# Redesigning a minibinder against a RidA family protein

The surface covered by the binder lay on a RidA family protein from Enterobacterales. It combined the ends of helices, their adjoining loops and both chain termini, and was rich in charged side chains. The binder, a 93-residue miniprotein, met it mainly with β-strands.

Target sequence: MKKIIKSDRLAEPVGPFSAGTGFERLIFASGQVGQLPESGQLAGDDLESQARQALKNLLAVIEAGGGNRDTVLKVNCWRLTMNDFAAFNAIYKEFFDNEGFPARTCIAAAELPLGAKVEVEAIAHRMN

Starting binder: GLTLSIVEREDGTVDARLSTTPPDSKKEAENIKAVKAEVKALGIKIKKIKTKDQLLKVIEILEKYYGKENIELVFHDEDEDEGETNYVYRMKN

Here is the predicted structure of the unmutated complex.
């Protein structure tokens, strides 16, 4: 049976979607932008502030679904430009460089919600 | 960030681990470092907490640095088919 994943550590969803869903051991986290949980505002205007907050938000969904950073299977990353690839990767490594990186797709998008510079989503599993 | 993930089985055995992410503040960085150091001093691997005795000692360390009120249950699920109960606790700043 599908489970709905919610977390008090996230801004309220802006639209008709759950922060995440679960089925069996699988966790599907909705795309996260760098919104601060308290205000719903982007954490800053720069890529670094937004990427750090987006990754924190993503892991909050995964944790609320019973996983952690080491149980992430796949990450999709969308950015407004590929010109920031090195800066983004440095931040991304801080979150996932532990027991092997998840599979990843990373592309440039024409536009992201709230005018964000980055959005991340993931598929994960619960801890075995 | 610091989380404790626990799988408890019907026979009373456990598997648990601490998982870290970049700290949000200097205070959190100090807490994470101190927890890791104390767990290591007891000979416990943070990624492979394999006994209930080890788990209880890790919980005592977490309570020491964060306080019981700041250890938040963020996931709980009983899986009757697998005979497992899963918990995830997040340490609050």
């Amino acid at each position: 049976m599908k489970k709905i994943i919610k977390s008090d550590r996230l801004a309220e969803p802006v639209g008709p979607f759950s922060a995440g869903t679960g089925f069996e051991r699988l966790i599907f986290a909705s795309g996260q932008v760098g919104q601060l949980p308290e205000s719903g505002q982007l954490a800053g205007d720069d890529l670094e502030s937004q990427a750090r907050q987006a990754l924190k938000n993503l892991l909050a969904v995964i944790e609320a679904g019973g996983g952690n950073r080491d149980t992430v299977l796949k990450v999709n990353c969308w950015r407004l430009t590929m010109n920031d690839f090195a800066a983004f990767n440095a931040i991304y490594k801080e979150f996932f460089d532990n027991e092997g990186f998840p599979a990843r797709t990373c592309i440039a998008a024409a536009e992201l919600p709230l005018g964000a510079k980055v959005e991340v989503e993931a598929i994960a599993h619960r801890m075995n | 960030g610091l989380t404790l993930s626990i799988v408890e089985r019907e026979d009373g055995t456990v598997d648990a681990r601490l998982s870290t992410t970049p700290p949000d503040s200097k205070k959190e960085a100090e807490n994470i470092k101190a927890v890791k150091a104390e767990v290591k001093a007891l000979g416990i691997k943070i990624k492979k907490i394999k006994t209930k005795d080890q788990l209880l000692k890790v919980i005592e360390i977490l309570e020491k640095y964060y306080g019981k009120e700041n250890i938040e249950l963020v996931f709980h699920d009983e899986d009757e088919d697998e005979g497992e109960t899963n918990y995830v606790y997040r340490m609050k700043n």

Every structure and outcome here was computed, with no affinity measurements behind it. Each design was made from, and compared with, the best so far, called the working design. All mutations were in the binder.

## R17S and T20E

With R17S and T20E, predicted affinity stayed about level with the starting design. On strand 2, R17 had formed salt bridges with target D70 and E99 and leaned against M127; serine only grazed target N68 and M127. Binder K47 switched its salt bridge from E99 to D70, perhaps compensating. Position 20 kept its backbone hydrogen bond to target R69, which needs no particular side chain. Neither mutation was kept.

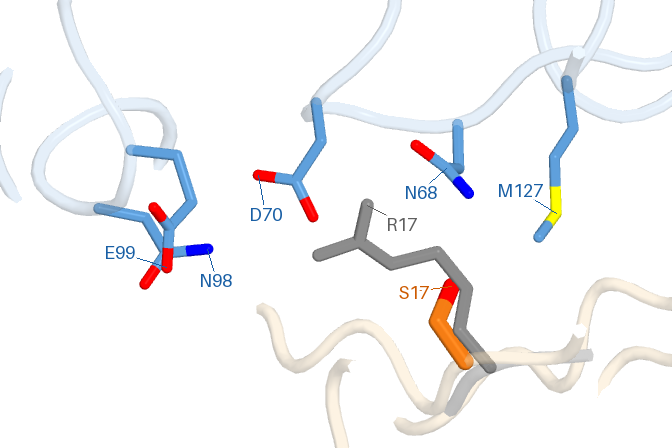
R17S near target D70, E99 and M127, with the old side chain gray, the new one orange and target residues blue. These views use one predicted model apiece and draw its polar contacts as dashes; the text follows the consensus of the predictions, so the two can differ.

## S5N

Against the working design, the S5N variant was predicted to be the stronger binder. On strand 1, asparagine did what serine had done, hydrogen-bonding to target N68 and resting against M127. Its longer amide might suit that polar neighbor better, but the unchanged contacts did not explain the gain. S5N was carried forward.

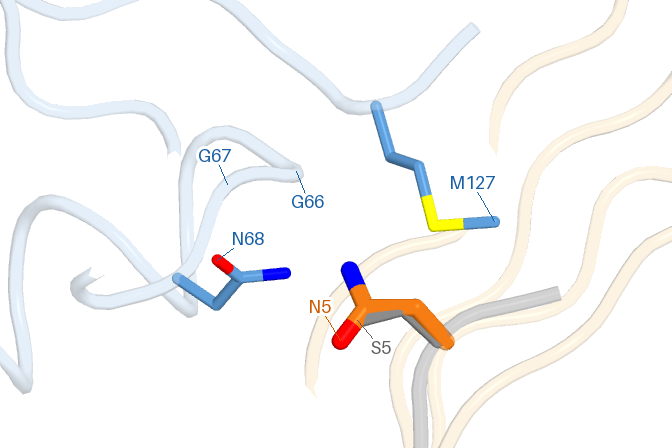
S5N beside target G66, G67, N68 and M127.

## T21S

After T21S, the complex was predicted to form about as readily. The strand 2 threonine had touched target L59, whereas serine, one methyl group smaller, hardly reached L59 or R69. That small hydrophobic contact apparently mattered little. The working design kept T21.

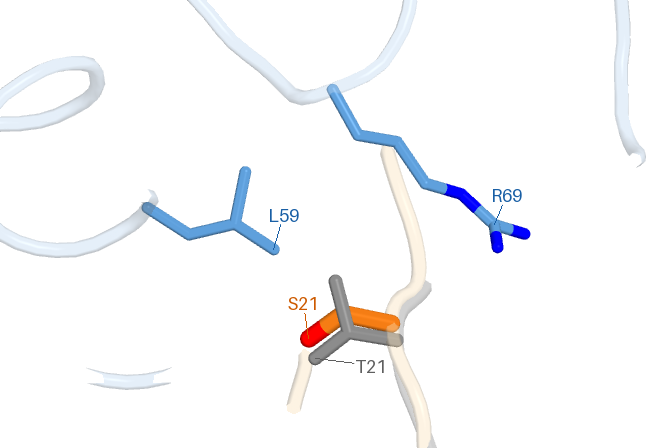
T21S with target L59 and R69.

## S19W and V74S

With S19W and V74S, predicted affinity fell sharply, and no reliable binding pose emerged. S19 on strand 2 had sat against target N68, and V74 on strand 3 against target E63. Tryptophan may have been too large, or serine may have weakened the strand, since it favors β-structure less than valine. The effects could not be separated, and both mutations were dropped.

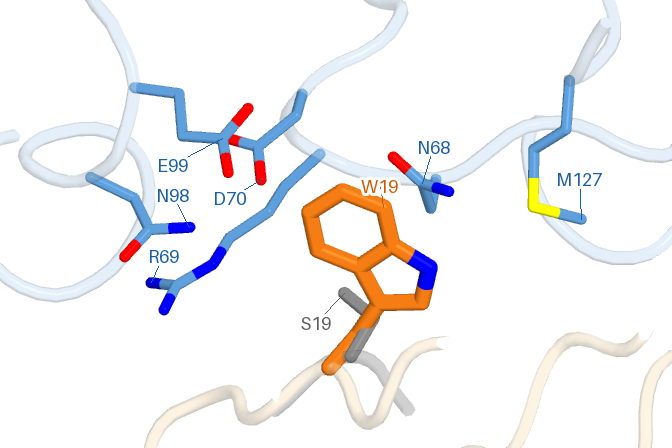
S19W near target N68, R69 and D70.

## D77H

The D77H variant was expected to bind more strongly than the working design. On strand 3, aspartate had made salt bridges with target K3 and R126; histidine hydrogen-bonded to K3 instead, and binder V74 lost contact with target E63. Exposed salt bridges can contribute little because water competes for both charges, which may explain why a largely neutral ring did better. D77H was adopted.

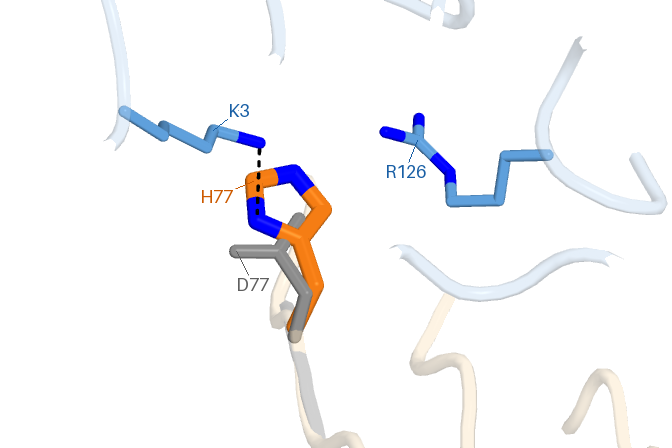
D77H with target K3 and R126.

## R17W

R17W made the modelled complex form far less readily. Tryptophan lay against target D70 and M127 but could not reproduce arginine's salt bridges to D70 and E99. Because serine had been tolerated here alongside T20E, lost charge seemed an insufficient explanation. More likely, the rigid ring fitted this polar patch poorly. R17 stayed.

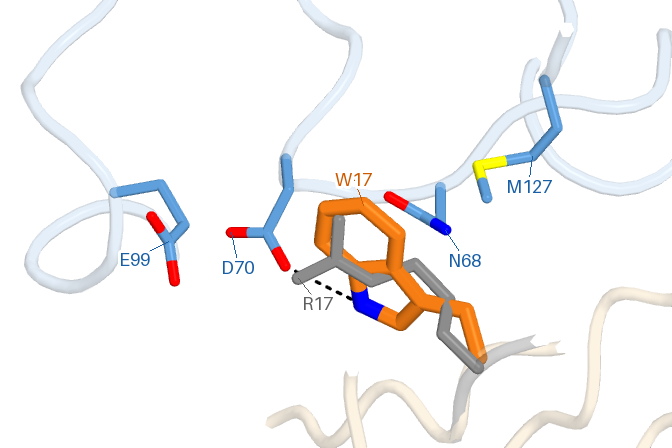
R17W among target N68, D70, E99 and M127.

## E60K and H77D

Under E60K and H77D, predicted affinity declined. Binder position 60, in helix 2, had no steady target contact with either side chain. Restoring D77 replaced histidine's hydrogen bond with the original salt bridges to target K3 and R126. The result agreed with the earlier preference for histidine, although an indirect effect of E60K remained possible. Both were discarded.

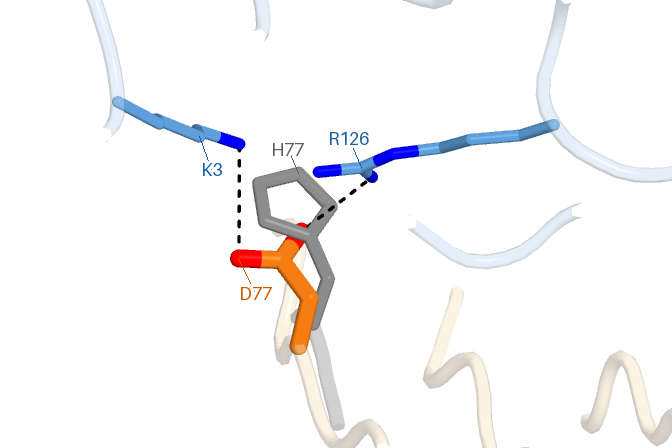
H77D with target K3 and R126.

## V7L and S19L

Carrying V7L and S19L, the variant was predicted to bind about as well as the working design. On strand 1, leucine kept valine's contact with target N128 but lost M127, while L19 still met target N68. Binder R17 lost its salt bridge to target E99, and T20 a hydrogen bond to target R69. Moderately larger side chains seemed acceptable at these positions, but neither was kept.

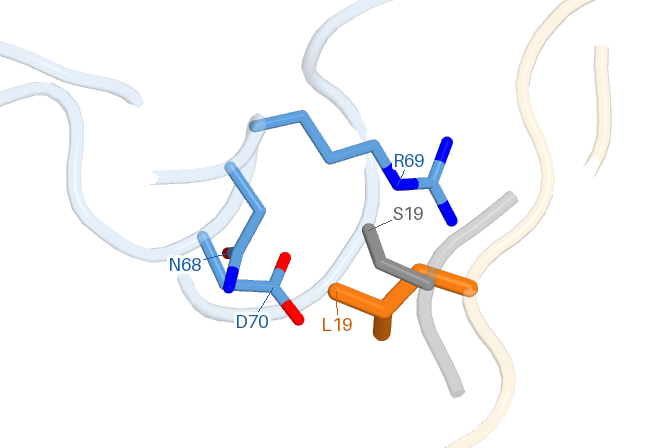
S19L beside target N68, R69 and D70.

## T21S and E84Y

Upon T21S and E84Y, the complex was predicted to form more readily. S21 again gave up close contact with target L59. On strand 4, E84 had scarcely reached N128, the target's last residue; tyrosine lay against it and hydrogen-bonded to its backbone. Binder D79 lost its salt bridge to target R126. Since T21S alone had been neutral, tyrosine probably supplied the gain. Both mutations entered the working design.

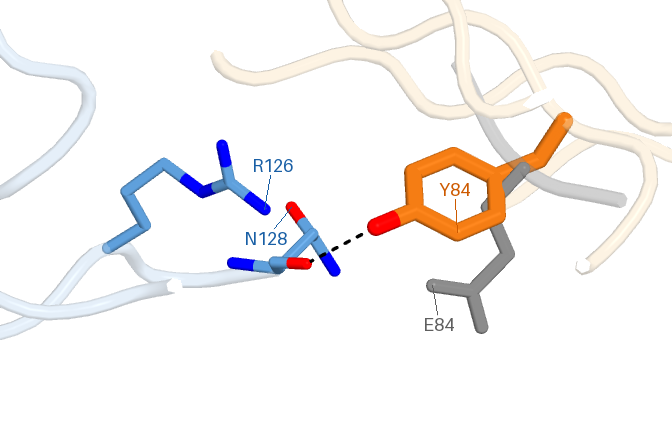
E84Y with target R126 and N128.

## D24S and Y84S

With D24S and Y84S, computed affinity diminished. D24, in a binder loop, had formed a salt bridge with target K56, which serine only brushed. S84 likewise lost tyrosine's packing and hydrogen bond at target N128. Both short replacements withdrew an interaction, so either could have caused the decline. D24 and Y84 remained.

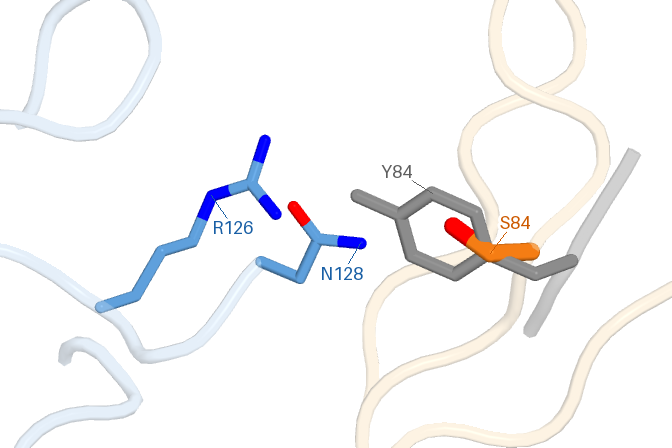
Y84S with target R126 and N128.

## V74W and H77W

The variant with V74W and H77W was predicted to be a much weaker binder. Position 74 left target E63 for R9 and A60, with a backbone hydrogen bond to target S7. W77 lost histidine's hydrogen bonds to target K3 and, by now, R126, and lay against K3, G65 and G66. Binder F75 lost those same glycines, suggesting that the added bulk displaced strand 3. Neither mutation was retained.

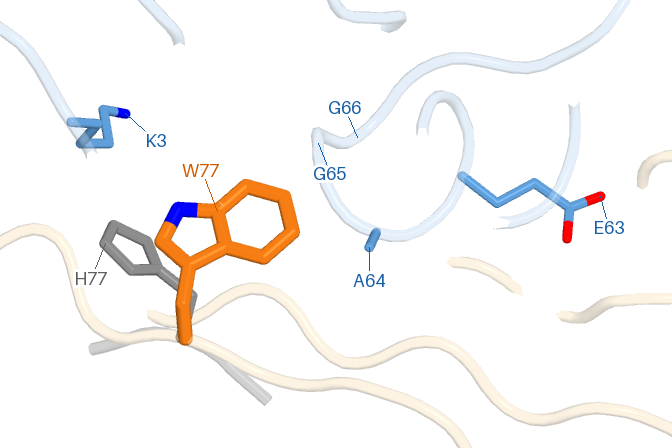
H77W with target K3, E63, A64, G65 and G66, the old binder overlaid on the new pose.

## F75V

Following F75V, the complex was expected to form much less readily. The strand 3 phenylalanine had spanned target A64, G65, G66 and R126; valine reached only A64. Neighboring binder H77 also lost its hydrogen bond to target K3 and its packing against R126. Glycines leave backbone exposed for a flat ring to cover, so F75 probably anchored this region. It was preserved.

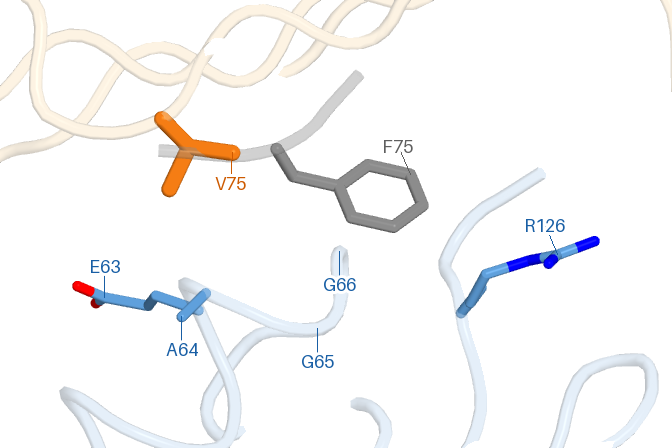
F75V with target E63, A64, G65, G66 and R126.

## V7L and P22S

With V7L and P22S, predicted affinity dropped steeply, and the binder could not be placed with confidence. V7 had touched target N128, while P22 on strand 2 had nestled against target E94 and F95. V7L had been tolerated in an earlier combination, casting suspicion on the loss of proline's rigid, nonpolar ring, though P22S was never tested alone. Both were set aside.

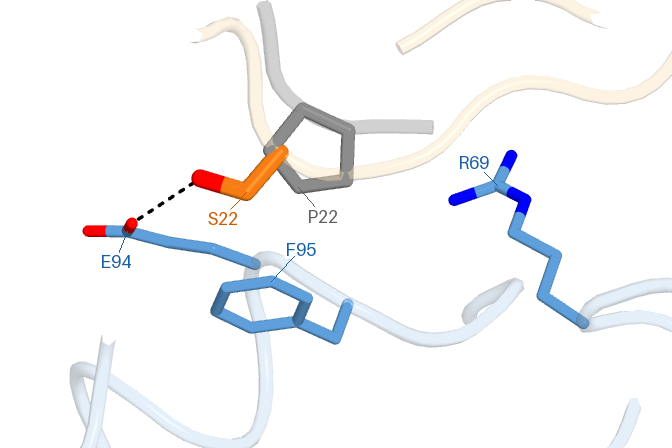
P22S near target R69, E94 and F95.

## D24E and R90Q

Relative to the working design, the variant with D24E and R90Q was predicted to bind far more weakly. E24 kept its negative charge but lost the salt bridge to target K56, suggesting that length mattered. On strand 4, Q90 still touched target R9 but lost arginine's salt bridge to target E63. Removing the like charge beside R9 apparently could not offset these losses, whose separate costs remained unknown. Neither mutation was kept.

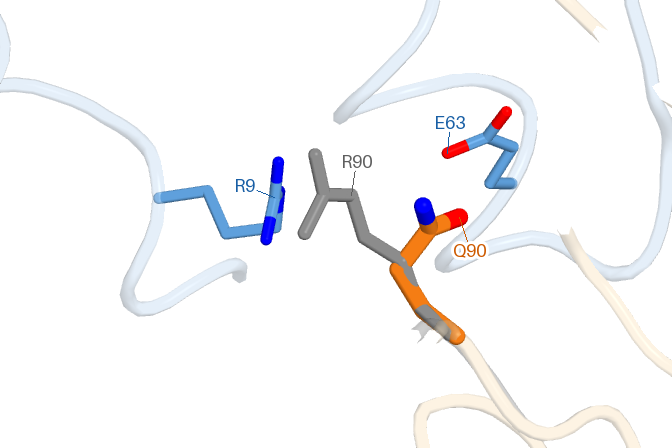
R90Q with target R9 and E63.

## V7Q

After V7Q, the modelled complex formed less readily. Glutamine touched target N128 as valine had, but binder Y84 lost its hydrogen bond to that residue's backbone. A flexible polar side chain may have disturbed an arrangement that nonpolar valine supported. V7 stayed.

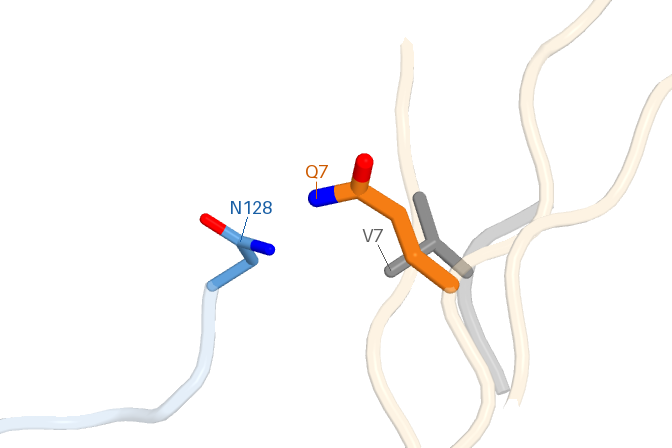
V7Q beside target N128.

## A16G and R17E

With A16G and R17E, predicted affinity improved. Neither alanine nor glycine at position 16, on strand 2, made steady target contact. E17 kept arginine's contact with target M127 but lost the salt bridge to E99, while binder K47 gained one to target D70. Glutamate near an acidic patch would normally seem unfavorable; perhaps removing arginine left the patch to K47. Neither mutation was tested alone, and both were carried forward.

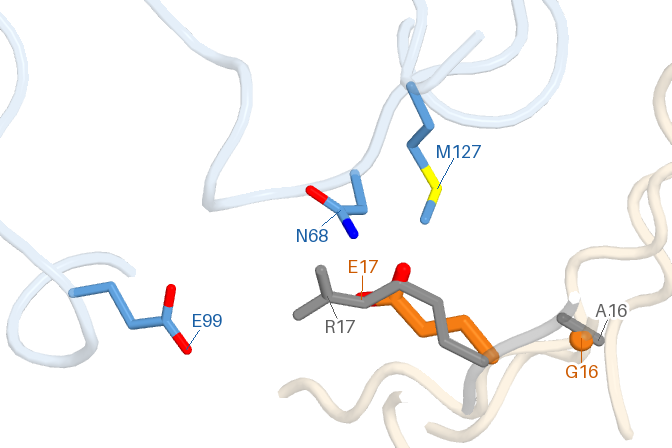
R17E and A16G with target N68, E99 and M127.

## Y84L

The Y84L variant was predicted to bind more weakly than the working design. Leucine hardly reached target N128 and had no hydroxyl to bond with its backbone. Binder N5 also lost a hydrogen bond to N128, and K47 its salt bridge to target E99. This single change supported the inference that tyrosine's reach and polar tip mattered. Y84 was retained.

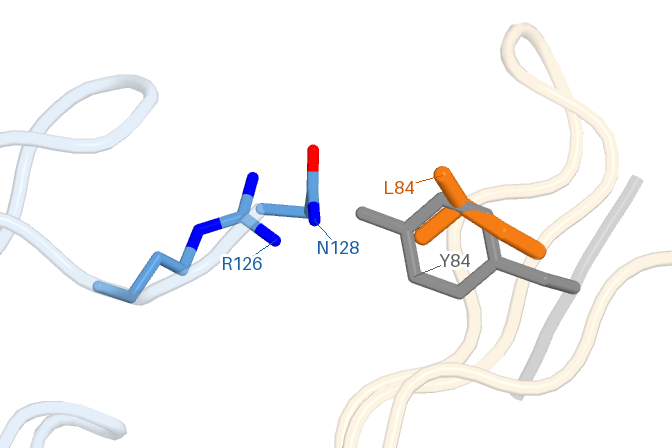
Y84L with target R126 and N128.

## The final design

The best design carried S5N, A16G, R17E, T21S, D77H and E84Y. It was predicted to bind far better than the starting design, with a confidently modelled interface.

Final binder: GLTLNIVEREDGTVDGELSTSPPDSKKEAENIKAVKAEVKALGIKIKKIKTKDQLLKVIEILEKYYGKENIELVFHHEDEDEGYTNYVYRMKN

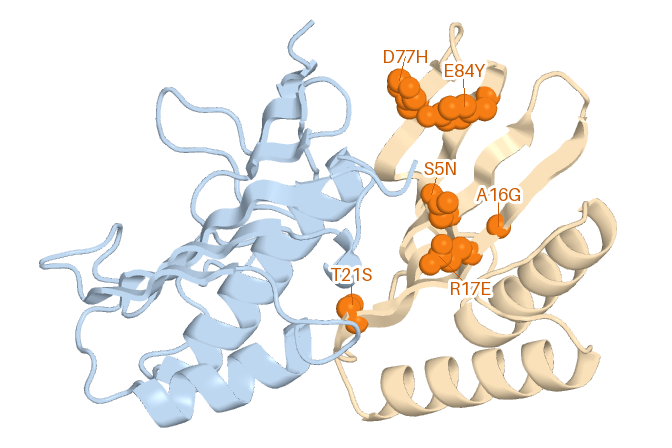
The final complex, with the target pale blue, the binder pale orange and side chains differing from the start shown as orange spheres.

## What this target wants from a binder

The predictions favored a broad aromatic side chain at binder position 75, covering target A64 to G66 and R126, with histidine at 77 hydrogen-bonding to target K3 and R126. Around target M127 and N128, they favored asparagine at 5, a nonpolar residue at 7 and tyrosine at 84.

Evidence from paired mutations, which was less certain, supported keeping binder P22 against target E94 and F95, D24 opposite target K56, and R90 opposite target E63. The best model served target D70 and E99 with binder K47, alongside G16 and E17. Position 21 accepted either serine or threonine.

The predictions argued against shrinking F75 or Y84, placing glutamine at 7, or putting tryptophan at 17. Designs with tryptophan at 19, or at both 74 and 77, also fared badly. Overall, well-placed rings and hydrogen bonds appeared more useful than added bulk or simply having more salt bridges.